The two chains come first, and every residue number below counts along them in order; this is not an antibody numbering scheme.

Target, a deaminase from Actinomycetes: MRKVVVSQILSLDGRITGPGGDVMVMPFDDGFSDNNAELLRGAGTVLLGRTTFEGFRDYWPDVRDDPDQPELEREISRLNWAVDKVVVSDTLTAEDTEPWSATTRVVPRVQAHEVVRSLREEEGGDVVVFGSHVLWNDLLSHGLVDELHLLFGPGVVGTDGIPAFEDAAPARFRLLDVHRWEGSDLVRLRYAVHPA
Binder, the starting nanobody: QVQLVESGGGLVQPGGSLRLSCAASGFTSGIYGMAWFRQAPGKEREGVSWLYIRYGRATYVDSVKDRFTISRHNANNTVYLQMNMLKPEDTAIYYCAAKTSFGKIKDEEKYNYWGQGTQVTVSS

Here is the predicted structure of the unmutated complex.
């Protein structure tokens, strides 16, 4: 049975981005890259919302063969090229998934829960959700998330920022691990989503 | 209101240096990329350097590689262009531009926000 693992970077006050797009309080440093590589090495499927997929599609493909990029970044790119991707969207077309169309399928929002249930019953590596907070909040509220990996950045966005948790019922989680990287101000908290 | 405000242009001798600044304000969505473009008299506007804001990854046109460095302020959406070893052919109006939509970083059509430009003149 495959785990559904969510990875979300956020500010100390629980925001994923602020008005005006200020993201500097949540650094994409070597700790962030190390966390992503770790998850991708163990992933059988990457599950994304449309916005996050578009960001990945527009950045990662060209990194793989760029000799000016560090090896870790090039590895992350190779892993993104290879992994099976599922994108939840009512509007993306197959053409919109280039250059990763061979490894990407687009599923409508109404099918997302059933697709995730089916993936969880397969054998293989984890189902990893990077960002995509609307998607993972919906999955969480339907009992379809097994772990939350929260990367806290060292700053405060403020009340005008977009909250990481939206419309969530009160819930409690079990702490599995706390990790930090030397030279990084990120702290990763891993939580198990535990039914009663 | 969305604004991009350039500063730091001027007259400099060949071999000299200038640092351009571009302060971005008034955006209600995230900035995906920021870039510097330039237009010399009688020529088409051309891209000079591009920055993926969140990833911090920079790219350059070949003619300025190793001479120009694009960077960002560590606390806001201000970008800089450090221009070293300036040549007369670098003389142009330099424009800061920003994109909030996804797409290839070098695709000029995706840059919907532009500054007024700052003149750089390299002359002996």
């Amino acid at each position: 049975m495959r785990k559904v693992v969510v990875s979300q970077i956020l500010s100390l006050d629980g925001r994923i981005t602020g008005p005006g797009g200020d993201v500097m309080v949540m650094p994409f440093d070597d700790g962030f890259s190390d966390n992503n590589a770790e998850l991708l090495r163990g992933a059988g499927t990457v599950l994304l919302g449309r916005t996050t997929f578009e960001g990945f599609r527009d950045y990662w493909p060209d990194v793989r063969d760029d000799p000016d990029q560090p090896e870790l970044e090039r590895e992350i790119s190779r892993l993104n090229w290879a992994v099976d991707k599922v994108v939840v969207s009512d509007t993306l077309t197959a053409e919109d998934t280039e250059p990763w169309s061979a490894t990407t399928r687009v599923v409508p929002r109404v099918q997302a829960h059933e697709v995730v249930r089916s993936l969880r019953e397969e054998e293989g590596g984890d189902v990893v959700v990077f960002g995509s907070h609307v998607l993972w909040n919906d999955l969480l509220s339907h009992g379809l998330v097994d772990e939350l990996h929260l990367l806290f950045g060292p700053g405060v966005v403020g009340t005008d920022g977009i909250p990481a948790f939206e419309d969530a019922a009160p819930a409690r989680f079990r702490l599995l691990d706390v990790h930090r990287w030397e030279g990084s101000d990120l702290v990763r908290l891993r939580y198990a989503v535990h039914p009663a | 209101q969305v604004q991009l405000v350039e500063s730091g242009g001027g007259l400099v001798q060949p071999g000299g240096s200038l640092r351009l600044s571009c302060a971005a304000s008034g955006f209600t969505s995230g900035i995906y990329g920021m870039a510097w473009f330039r237009q010399a008299p009688g020529k088409e506007r051309e891209g000079v350097s591009w920055l993926y804001i969140r990833y911090g990854r920079a790219t350059y046109v070949d003619s300025v590689k190793d001479r120009f460095t694009i960077s960002r302020h560590n606390a806001n959406n201000t970008v800089y262009l450090q221009m070293n070893m300036l040549k007369p052919e670098d003389t142009a109006i330099y424009y800061c531009a920003a994109k909030t939509s996804f797409g290839k970083i070098k695709d000029e059509e995706k840059y919907n926000y532009w500054g007024q430009g700052t003149q750089v003149t390299v002359s002996s």

The site on the target combines a helical stretch, from Thr51 through Trp60 to Asp62 and Val63, with nearby loops that carry Gly20, Gly21, Met24, Phe28, Asp66, Asp68 and Gln69. It offers two kinds of surface: aromatic faces (Phe28, Tyr59, Trp60) and acidic side chains (Asp58, Asp62, Asp66, Asp68).

The starting nanobody meets it mainly through CDR2 and CDR3. In CDR2, binder Tyr52 lies against target Tyr59, Arg54 against Val23 and Phe28, and Tyr55 against Phe28, Tyr59 and Trp60. Arg57 touches Tyr59, Val63 and Gln69 and forms a salt bridge with Asp66. In CDR3, Phe102 contacts Thr51, Glu54, Gly55 and Asp58, while the backbone of Gly103 hydrogen-bonds to Asp58. Two framework residues help: Lys65 pairs with Asp68, and Arg72 rests on Met24.

The structures here are computed models, and every change in binding is a prediction, not a measurement. Each candidate edits the parent sequence, meaning the best design so far.

## Candidate 1: positions 29 and 57

Problem: Two edits are made together, serine 29 to threonine in CDR1 and arginine 57 to tyrosine in CDR2. Where does the candidate stand relative to the parent sequence in predicted binding?

Solution: Far behind it, so the parent sequence is kept. Ser29 only grazes the target's Gly20 and Gly21, whereas Arg57 pairs with Asp66. Tyrosine has no positive charge to offer that aspartate, which may explain much of the loss. The variant has no reliable modelled pose, so its new contacts cannot be read.

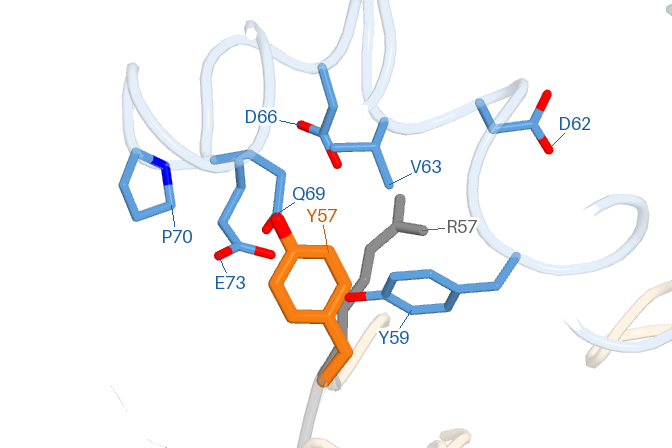
Arginine 57 to tyrosine, with the variant laid onto the earlier design's pose: the old side chain is gray, the new one orange, and target residues including Tyr59, Asp62, Asp66 and Gln69 are blue. Throughout, dashed lines are the polar contacts of just the one model drawn; the text follows the consensus of the predictions, so the two can differ.

## Candidate 2: positions 27 and 55

Problem: Phenylalanine 27 to glutamine, in CDR1, joins tyrosine 55 to asparagine, in CDR2. What is the predicted effect on binding?

Solution: Negative, and strongly so; neither edit is carried forward. Phe27 has only slight contact with the target's Pro19 and Gly20, but Tyr55 sits among Phe28, Tyr59 and Trp60. Asparagine is small and polar, a plausible mismatch for that aromatic pocket. The model is too uncertain to show what replaces the old contacts.

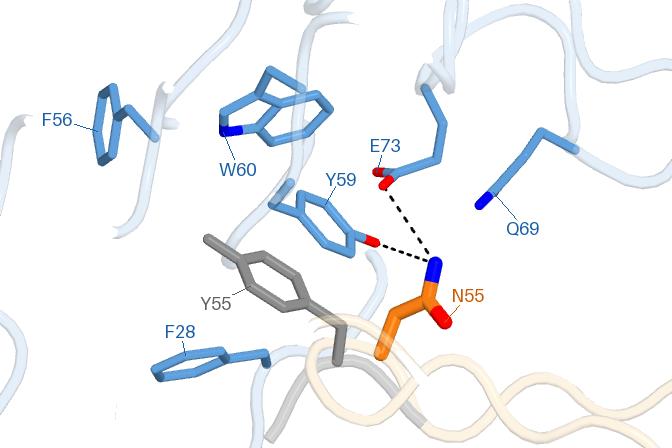
Tyrosine 55 to asparagine, shown with target residues including Phe28, Tyr59 and Trp60.

## Candidate 3: positions 30 and 103

Problem: Glycine 30 to valine, in CDR1, is paired with glycine 103 to aspartate, in CDR3. Is this candidate predicted to bind more or less avidly than the parent sequence?

Solution: Less avidly, by a plain margin, and the parent sequence stands. Gly30 has no lasting contact with the target, while Gly103 lends its backbone to a hydrogen bond with Asp58. A new aspartate there could put two negative charges close together, though the pair of edits was not separated and no dependable pose is available.

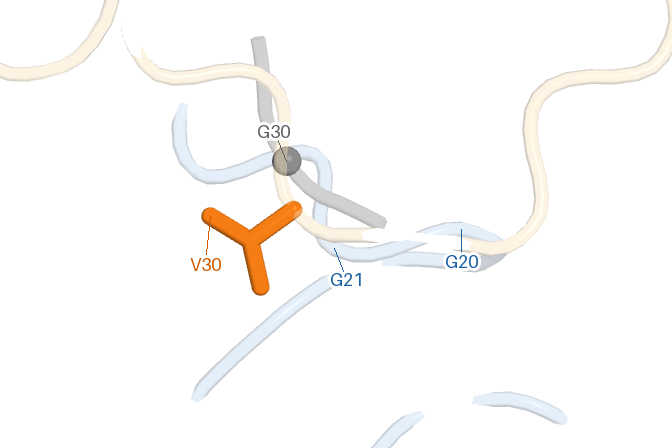
Glycine 30 to valine, shown with the target's Gly20 and Gly21.

## Candidate 4: positions 54 and 55

Problem: Two neighbours in CDR2 change at once, arginine 54 to serine and tyrosine 55 to asparagine. Where does the candidate land against the parent sequence?

Solution: Far behind, according to the prediction, so both edits are dropped. Arg54 covers the target's Val23 and Phe28, and Tyr55 covers Phe28, Tyr59 and Trp60. Both replacements are smaller, and probably leave that surface less well covered. The modelled complex is not trustworthy enough to confirm this.

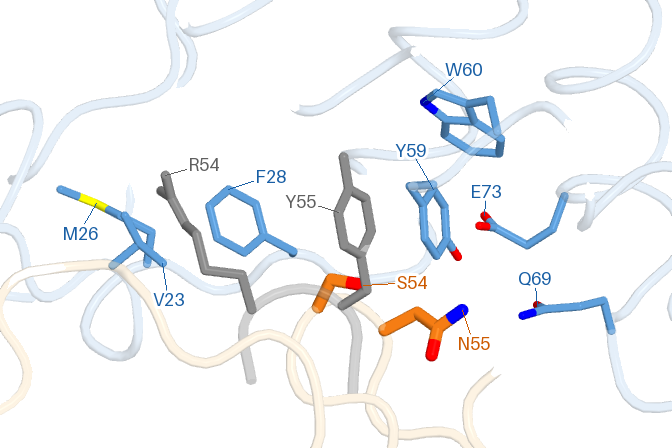
Arginine 54 to serine and tyrosine 55 to asparagine, shown with target residues including Val23, Phe28, Tyr59 and Trp60.

## Candidate 5: positions 32 and 54

Problem: Tyrosine 32 to glutamate, in CDR1, comes with arginine 54 to alanine, in CDR2. What does this do to predicted binding?

Solution: The effect is negative, and large; the parent sequence does not change. Tyr32 lightly touches the target's Gly55, Asp58 and Tyr59, so glutamate would bring negative charge towards an aspartate. Alanine also gives up most of the side chain that Arg54 lays over Val23 and Phe28. Either edit could be responsible, and the new pose is unclear.

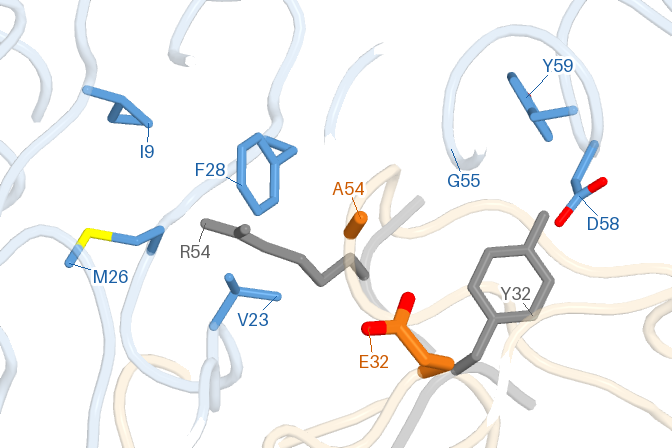
Arginine 54 to alanine and tyrosine 32 to glutamate, shown with target residues including Val23, Phe28, Asp58 and Tyr59.

## Candidate 6: positions 30 and 53

Problem: Glycine 30 to threonine, in CDR1, is combined with isoleucine 53 to methionine, in CDR2. Does the candidate bind more or less avidly in the prediction?

Solution: More avidly, by a plain margin, and both edits enter the parent sequence. Thr30 now brushes the target's Gly20 and Gly21, where glycine had no side chain to offer. Residue 53 lacks steady contact before and after. Elsewhere, unedited Tyr55 gains a hydrogen bond to Trp60. Which edit matters more is unresolved.

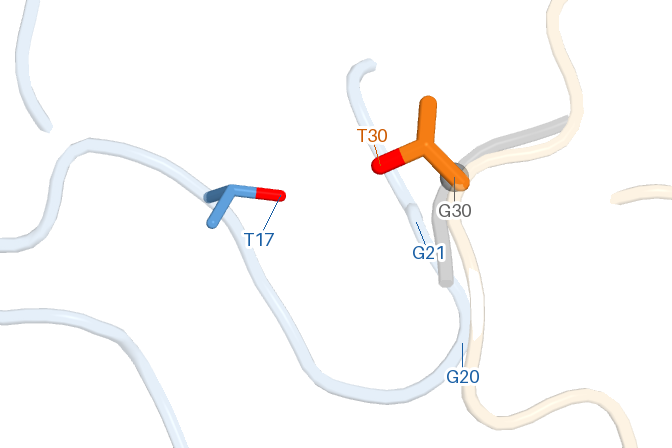
Glycine 30 to threonine, shown with the target's Thr17, Gly20 and Gly21.

## Candidate 7: positions 55 and 102

Problem: Tyrosine 55 to asparagine, in CDR2, is tried with phenylalanine 102 to isoleucine, in CDR3. Where does this leave the candidate relative to the parent sequence?

Solution: Far behind in predicted binding, so the parent sequence remains. Tyr55 holds the target's Phe28, Tyr59 and Trp60, and Phe102 reaches Thr51, Glu54, Gly55 and Asp58. Both edits remove an aromatic ring, a likely cost at two contact points, though the model gives no firm pose for the variant.

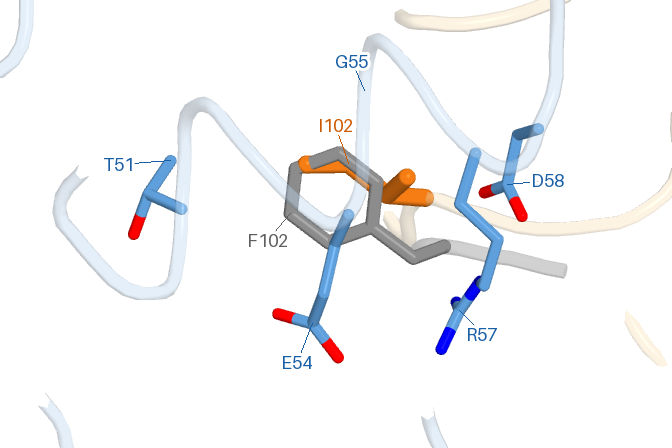
Phenylalanine 102 to isoleucine, with the variant laid onto the earlier design's pose and target residues including Thr51, Glu54, Gly55 and Asp58.

## Candidate 8: positions 53 and 102

Problem: Methionine 53 returns to isoleucine in CDR2, while phenylalanine 102 to methionine changes CDR3. What is the predicted effect?

Solution: Negative, to a plain degree; the edits are not kept. Ile53 picks up faint contact with the target's Val23 and Met24. Met102 still meets Thr51 and Glu54 but loses Gly55 and Asp58. A flexible, non-aromatic chain may simply cover less here than phenylalanine, although the reversal at 53 could also contribute.

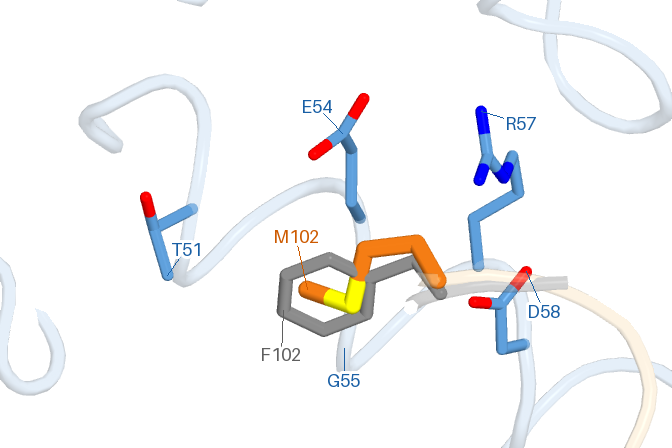
Phenylalanine 102 to methionine, shown with the target's Thr51, Glu54, Gly55, Arg57 and Asp58.

## Candidate 9: positions 30 and 52

Problem: Threonine 30 to alanine, in CDR1, accompanies tyrosine 52 to tryptophan, in CDR2. Is the candidate predicted to bind more or less avidly?

Solution: More avidly, by a plain margin, so Ala30 and Trp52 join the parent sequence. Ala30 keeps the same light touch on the target's Gly20 and Gly21, and Trp52 still lies against Tyr59. Tryptophan's larger aromatic surface may strengthen that contact, but the contacts listed do not change, so this remains a guess.

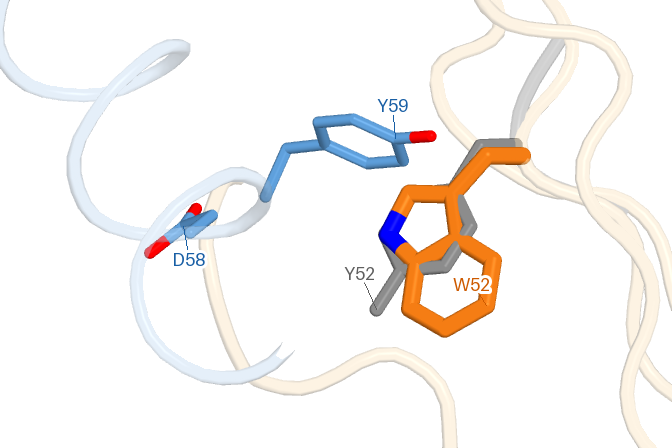
Tyrosine 52 to tryptophan, shown with the target's Asp58 and Tyr59.

## Candidate 10: positions 30 and 32

Problem: Two CDR1 edits are made, alanine 30 back to threonine and tyrosine 32 to asparagine. Where does the candidate stand against the parent sequence?

Solution: Far behind it, in the prediction, and the parent sequence is unchanged. Thr30 now grazes the target's Asp22 instead of Gly20 and Gly21, and Asn32 loses Tyr32's slight touch on Thr51. Further away, binder Lys104 gains a salt bridge with Asp62 while Arg57 loses its own with Asp66. These modest exchanges do not clearly explain so large a drop.

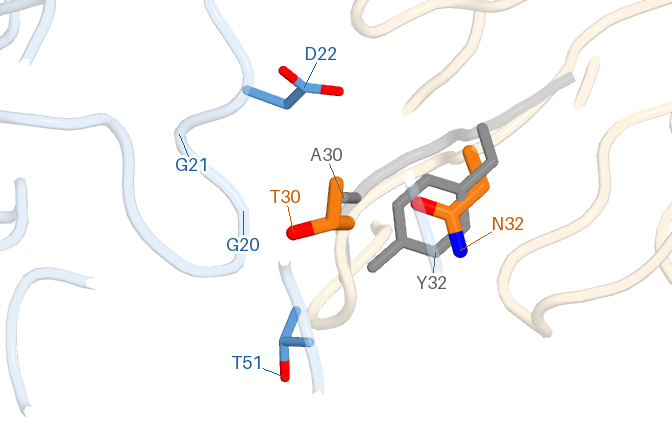
Alanine 30 to threonine and tyrosine 32 to asparagine, shown with the target's Gly20, Gly21, Asp22 and Thr51.

## Candidate 11: positions 32 and 55

Problem: Tyrosine 32 to tryptophan, in CDR1, is joined by tyrosine 55 to threonine, in CDR2. What happens to predicted binding?

Solution: The effect is strongly negative, and neither edit survives. Tyr32 barely reaches the target's Thr51, but Tyr55 lies against Phe28, Tyr59 and Trp60 and hydrogen-bonds to Trp60. Threonine keeps a hydroxyl but has no ring, which probably suits these aromatic neighbours poorly. No reliable pose shows where either new side chain goes.

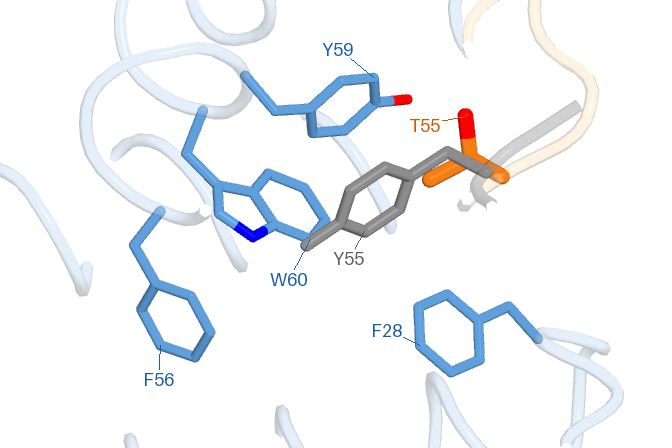
Tyrosine 55 to threonine, with the variant laid onto the earlier design's pose and the target's Phe28, Phe56, Tyr59 and Trp60.

## Candidate 12: positions 55 and 57

Problem: In CDR2, tyrosine 55 to phenylalanine and arginine 57 to lysine each keep much of the original character. Does the candidate bind more or less avidly, as modelled?

Solution: Much less avidly, so the parent sequence holds. Phe55 still touches the target's Phe28, Tyr59 and Trp60, and adds Gly55 and Phe56, but without the hydroxyl its hydrogen bond to Trp60 is gone. Lys57 pairs with Glu73 instead of Asp62 and Asp66. The whole pose shifts, and Arg54 leaves Phe28. Similar chemistry is apparently not enough, though the two edits cannot be told apart.

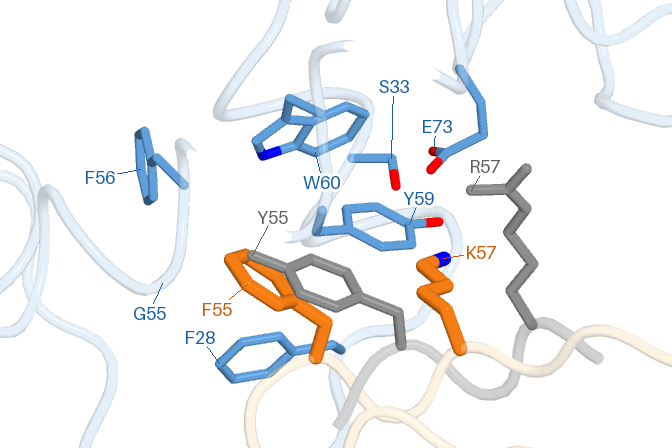
Tyrosine 55 to phenylalanine and arginine 57 to lysine, shown with target residues including Phe28, Tyr59, Trp60 and Glu73.

## Candidate 13: positions 31 and 57

Problem: Isoleucine 31 to phenylalanine, in CDR1, is coupled with arginine 57 to tyrosine, in CDR2. Where does it rank against the parent sequence?

Solution: Far behind, by prediction; both edits are set aside. Ile31 has no steady contact with the target. Arg57 touches Tyr59 and Gln69 and forms salt bridges with Asp62 and Asp66, which an uncharged tyrosine cannot replace. That is the likelier cause, but the pose is unsettled and Phe31 is not cleared.

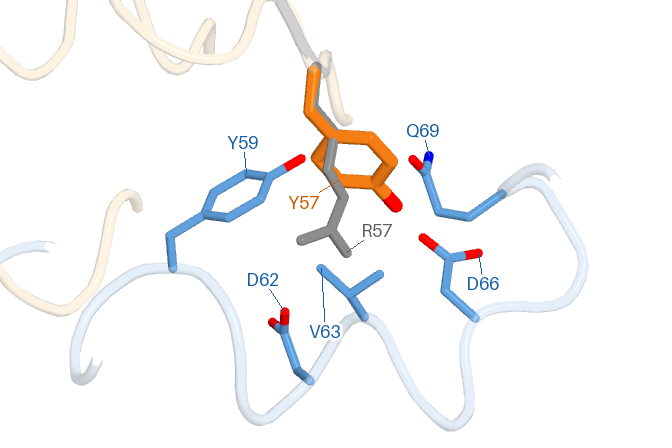
Arginine 57 to tyrosine beside a changed position 31, with the variant laid onto the earlier design's pose and target residues including Tyr59, Asp62, Asp66 and Gln69.

## Candidate 14: positions 28 and 31

Problem: Threonine 28 to valine and isoleucine 31 to arginine both alter CDR1. What is their predicted effect on binding?

Solution: Negative, and large, so the parent sequence stays. Thr28's light touch on the target's Gly20 disappears, and Arg31 finds no lasting partner. The binder's pose also shifts, and Arg57 no longer rests on Gln69. The contacts show a disturbed interface but not which edit disturbs it.

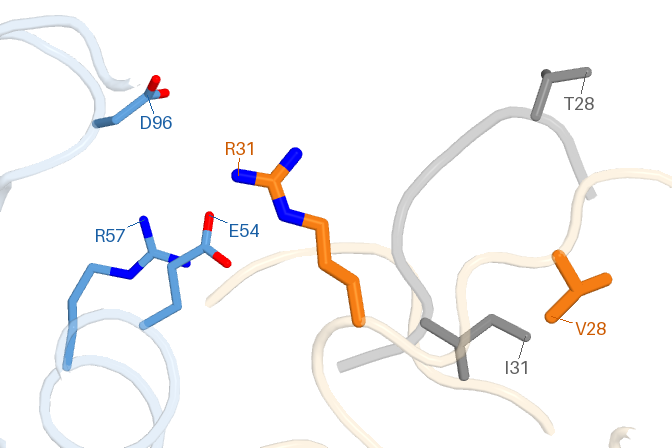
Isoleucine 31 to arginine and threonine 28 to valine, with the old binder laid onto the new pose and the target's Glu54, Arg57 and Asp96.

## Candidate 15: positions 52 and 102

Problem: Tryptophan 52 returns to tyrosine in CDR2, and phenylalanine 102 to leucine changes CDR3. Is binding predicted to be more or less avid?

Solution: Much less avid; Trp52 and Phe102 remain in the parent sequence. Tyr52 still lies on the target's Tyr59, but Leu102 keeps only Thr51 and Glu54, losing Gly55 and Asp58. Tyr55 also loses its hydrogen bond to Trp60. Less aromatic surface at both edited positions is a reasonable suspect.

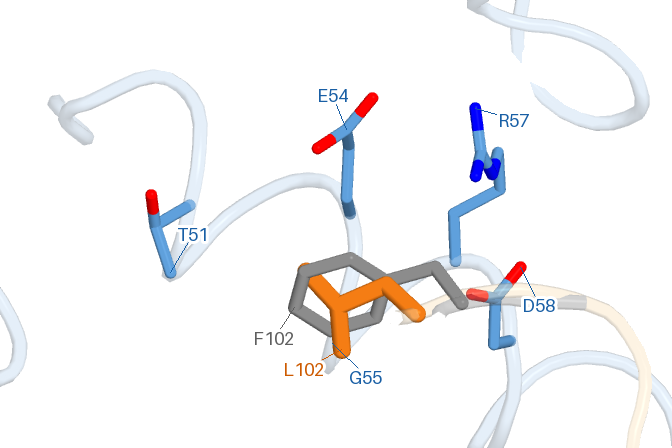
Phenylalanine 102 to leucine, shown with the target's Thr51, Glu54, Gly55, Arg57 and Asp58.

## Candidate 16: positions 30 and 57

Problem: Alanine 30 to serine, in CDR1, is made with arginine 57 to tyrosine, in CDR2. Where does the candidate stand relative to the parent sequence?

Solution: Far behind in predicted binding, and nothing is carried forward. Ala30 only skims the target's Gly20 and Gly21, while Arg57 again supplies the salt bridges to Asp62 and Asp66. Losing that positive charge is the probable main cost, although the variant's own pose cannot be trusted.

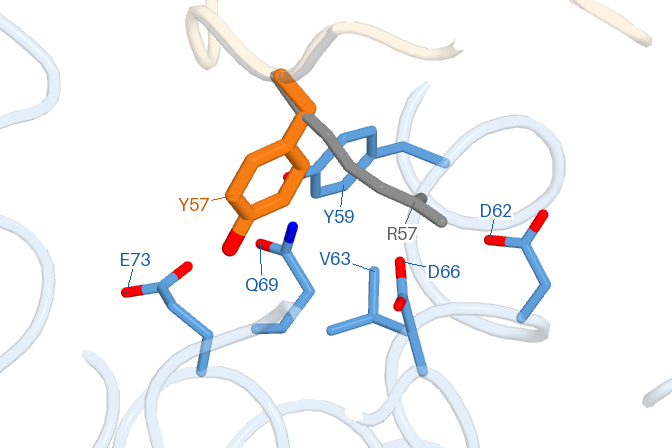
Arginine 57 to tyrosine beside a changed position 30, with the variant laid onto the earlier design's pose and target residues including Tyr59, Asp62, Asp66 and Glu73.

## Candidate 17: positions 30 and 106

Problem: Alanine 30 to threonine, in CDR1, is paired with lysine 106 to glutamate, in CDR3. What is the predicted effect on binding?

Solution: Positive, by a plain margin, and both edits enter the parent sequence. Thr30 now makes firmer contact with the target's Gly21, perhaps because it is larger than alanine. Residue 106 has no steady contact either way, and unedited Trp52 adds Asp58 to its contacts. The charge reversal at 106 has no visible explanation.

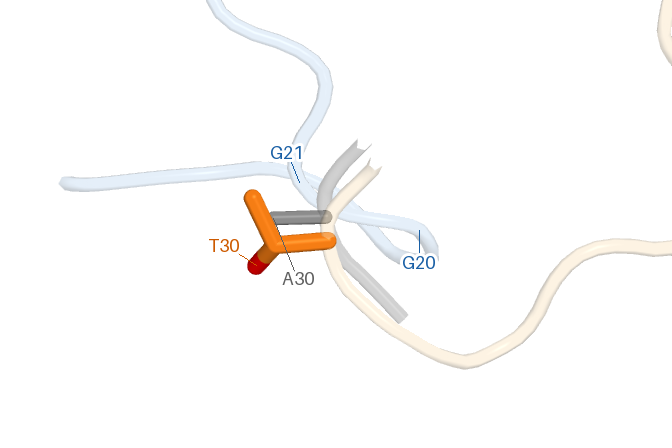
Alanine 30 to threonine, shown with the target's Gly20 and Gly21.

## The final design

The overall best is the sequence carrying Thr30, Trp52, Met53 and Glu106, and it is predicted to bind far better than the starting nanobody.

Final binder: QVQLVESGGGLVQPGGSLRLSCAASGFTSTIYGMAWFRQAPGKEREGVSWLWMRYGRATYVDSVKDRFTISRHNANNTVYLQMNMLKPEDTAIYYCAAKTSFGKIEDEEKYNYWGQGTQVTVSS

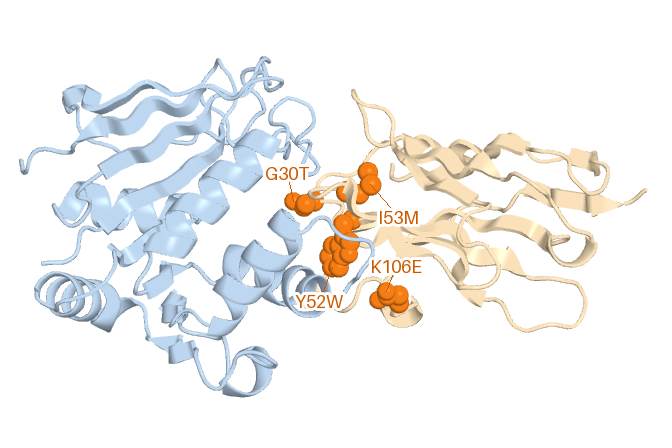
The whole final complex, with the target in pale blue, the binder in pale orange, and the side chains that differ from the start as orange spheres.

## What this target wants from a binder

The predictions favor a CDR2 that matches aromatic with aromatic and positive with negative. Position 55 wants tyrosine, set against the target's Phe28, Tyr59 and Trp60: asparagine, threonine and even phenylalanine all come with large losses, always alongside another edit. Position 57 wants arginine, facing Asp62 and Asp66. Tyrosine there falls far behind with three different partners, and lysine also fails, though together with a change at 55. Arginine 54 is worth keeping over Phe28, and tryptophan at 52 looks better than tyrosine against Tyr59, with neither edit isolated.

In CDR3, position 102 favors phenylalanine; isoleucine, methionine and leucine all accompany losses. Glycine 103 is best left alone, since its backbone bonds to Asp58. Lys65 and Arg72, never edited, support the edge through Asp68 and Met24.

CDR1 plays a lighter part. Threonine at 30 suits the small space by Gly20 and Gly21, but it appears in both gains and a loss, so its partners matter. Tyrosine 32 is safest unchanged. Methionine 53 and glutamate 106 travel with improvements that their own contacts do not explain.

What to avoid, then, is small or polar replacements in the aromatic patch, loss of positive charge opposite the aspartates, and the assumption that a similar side chain will do the same job.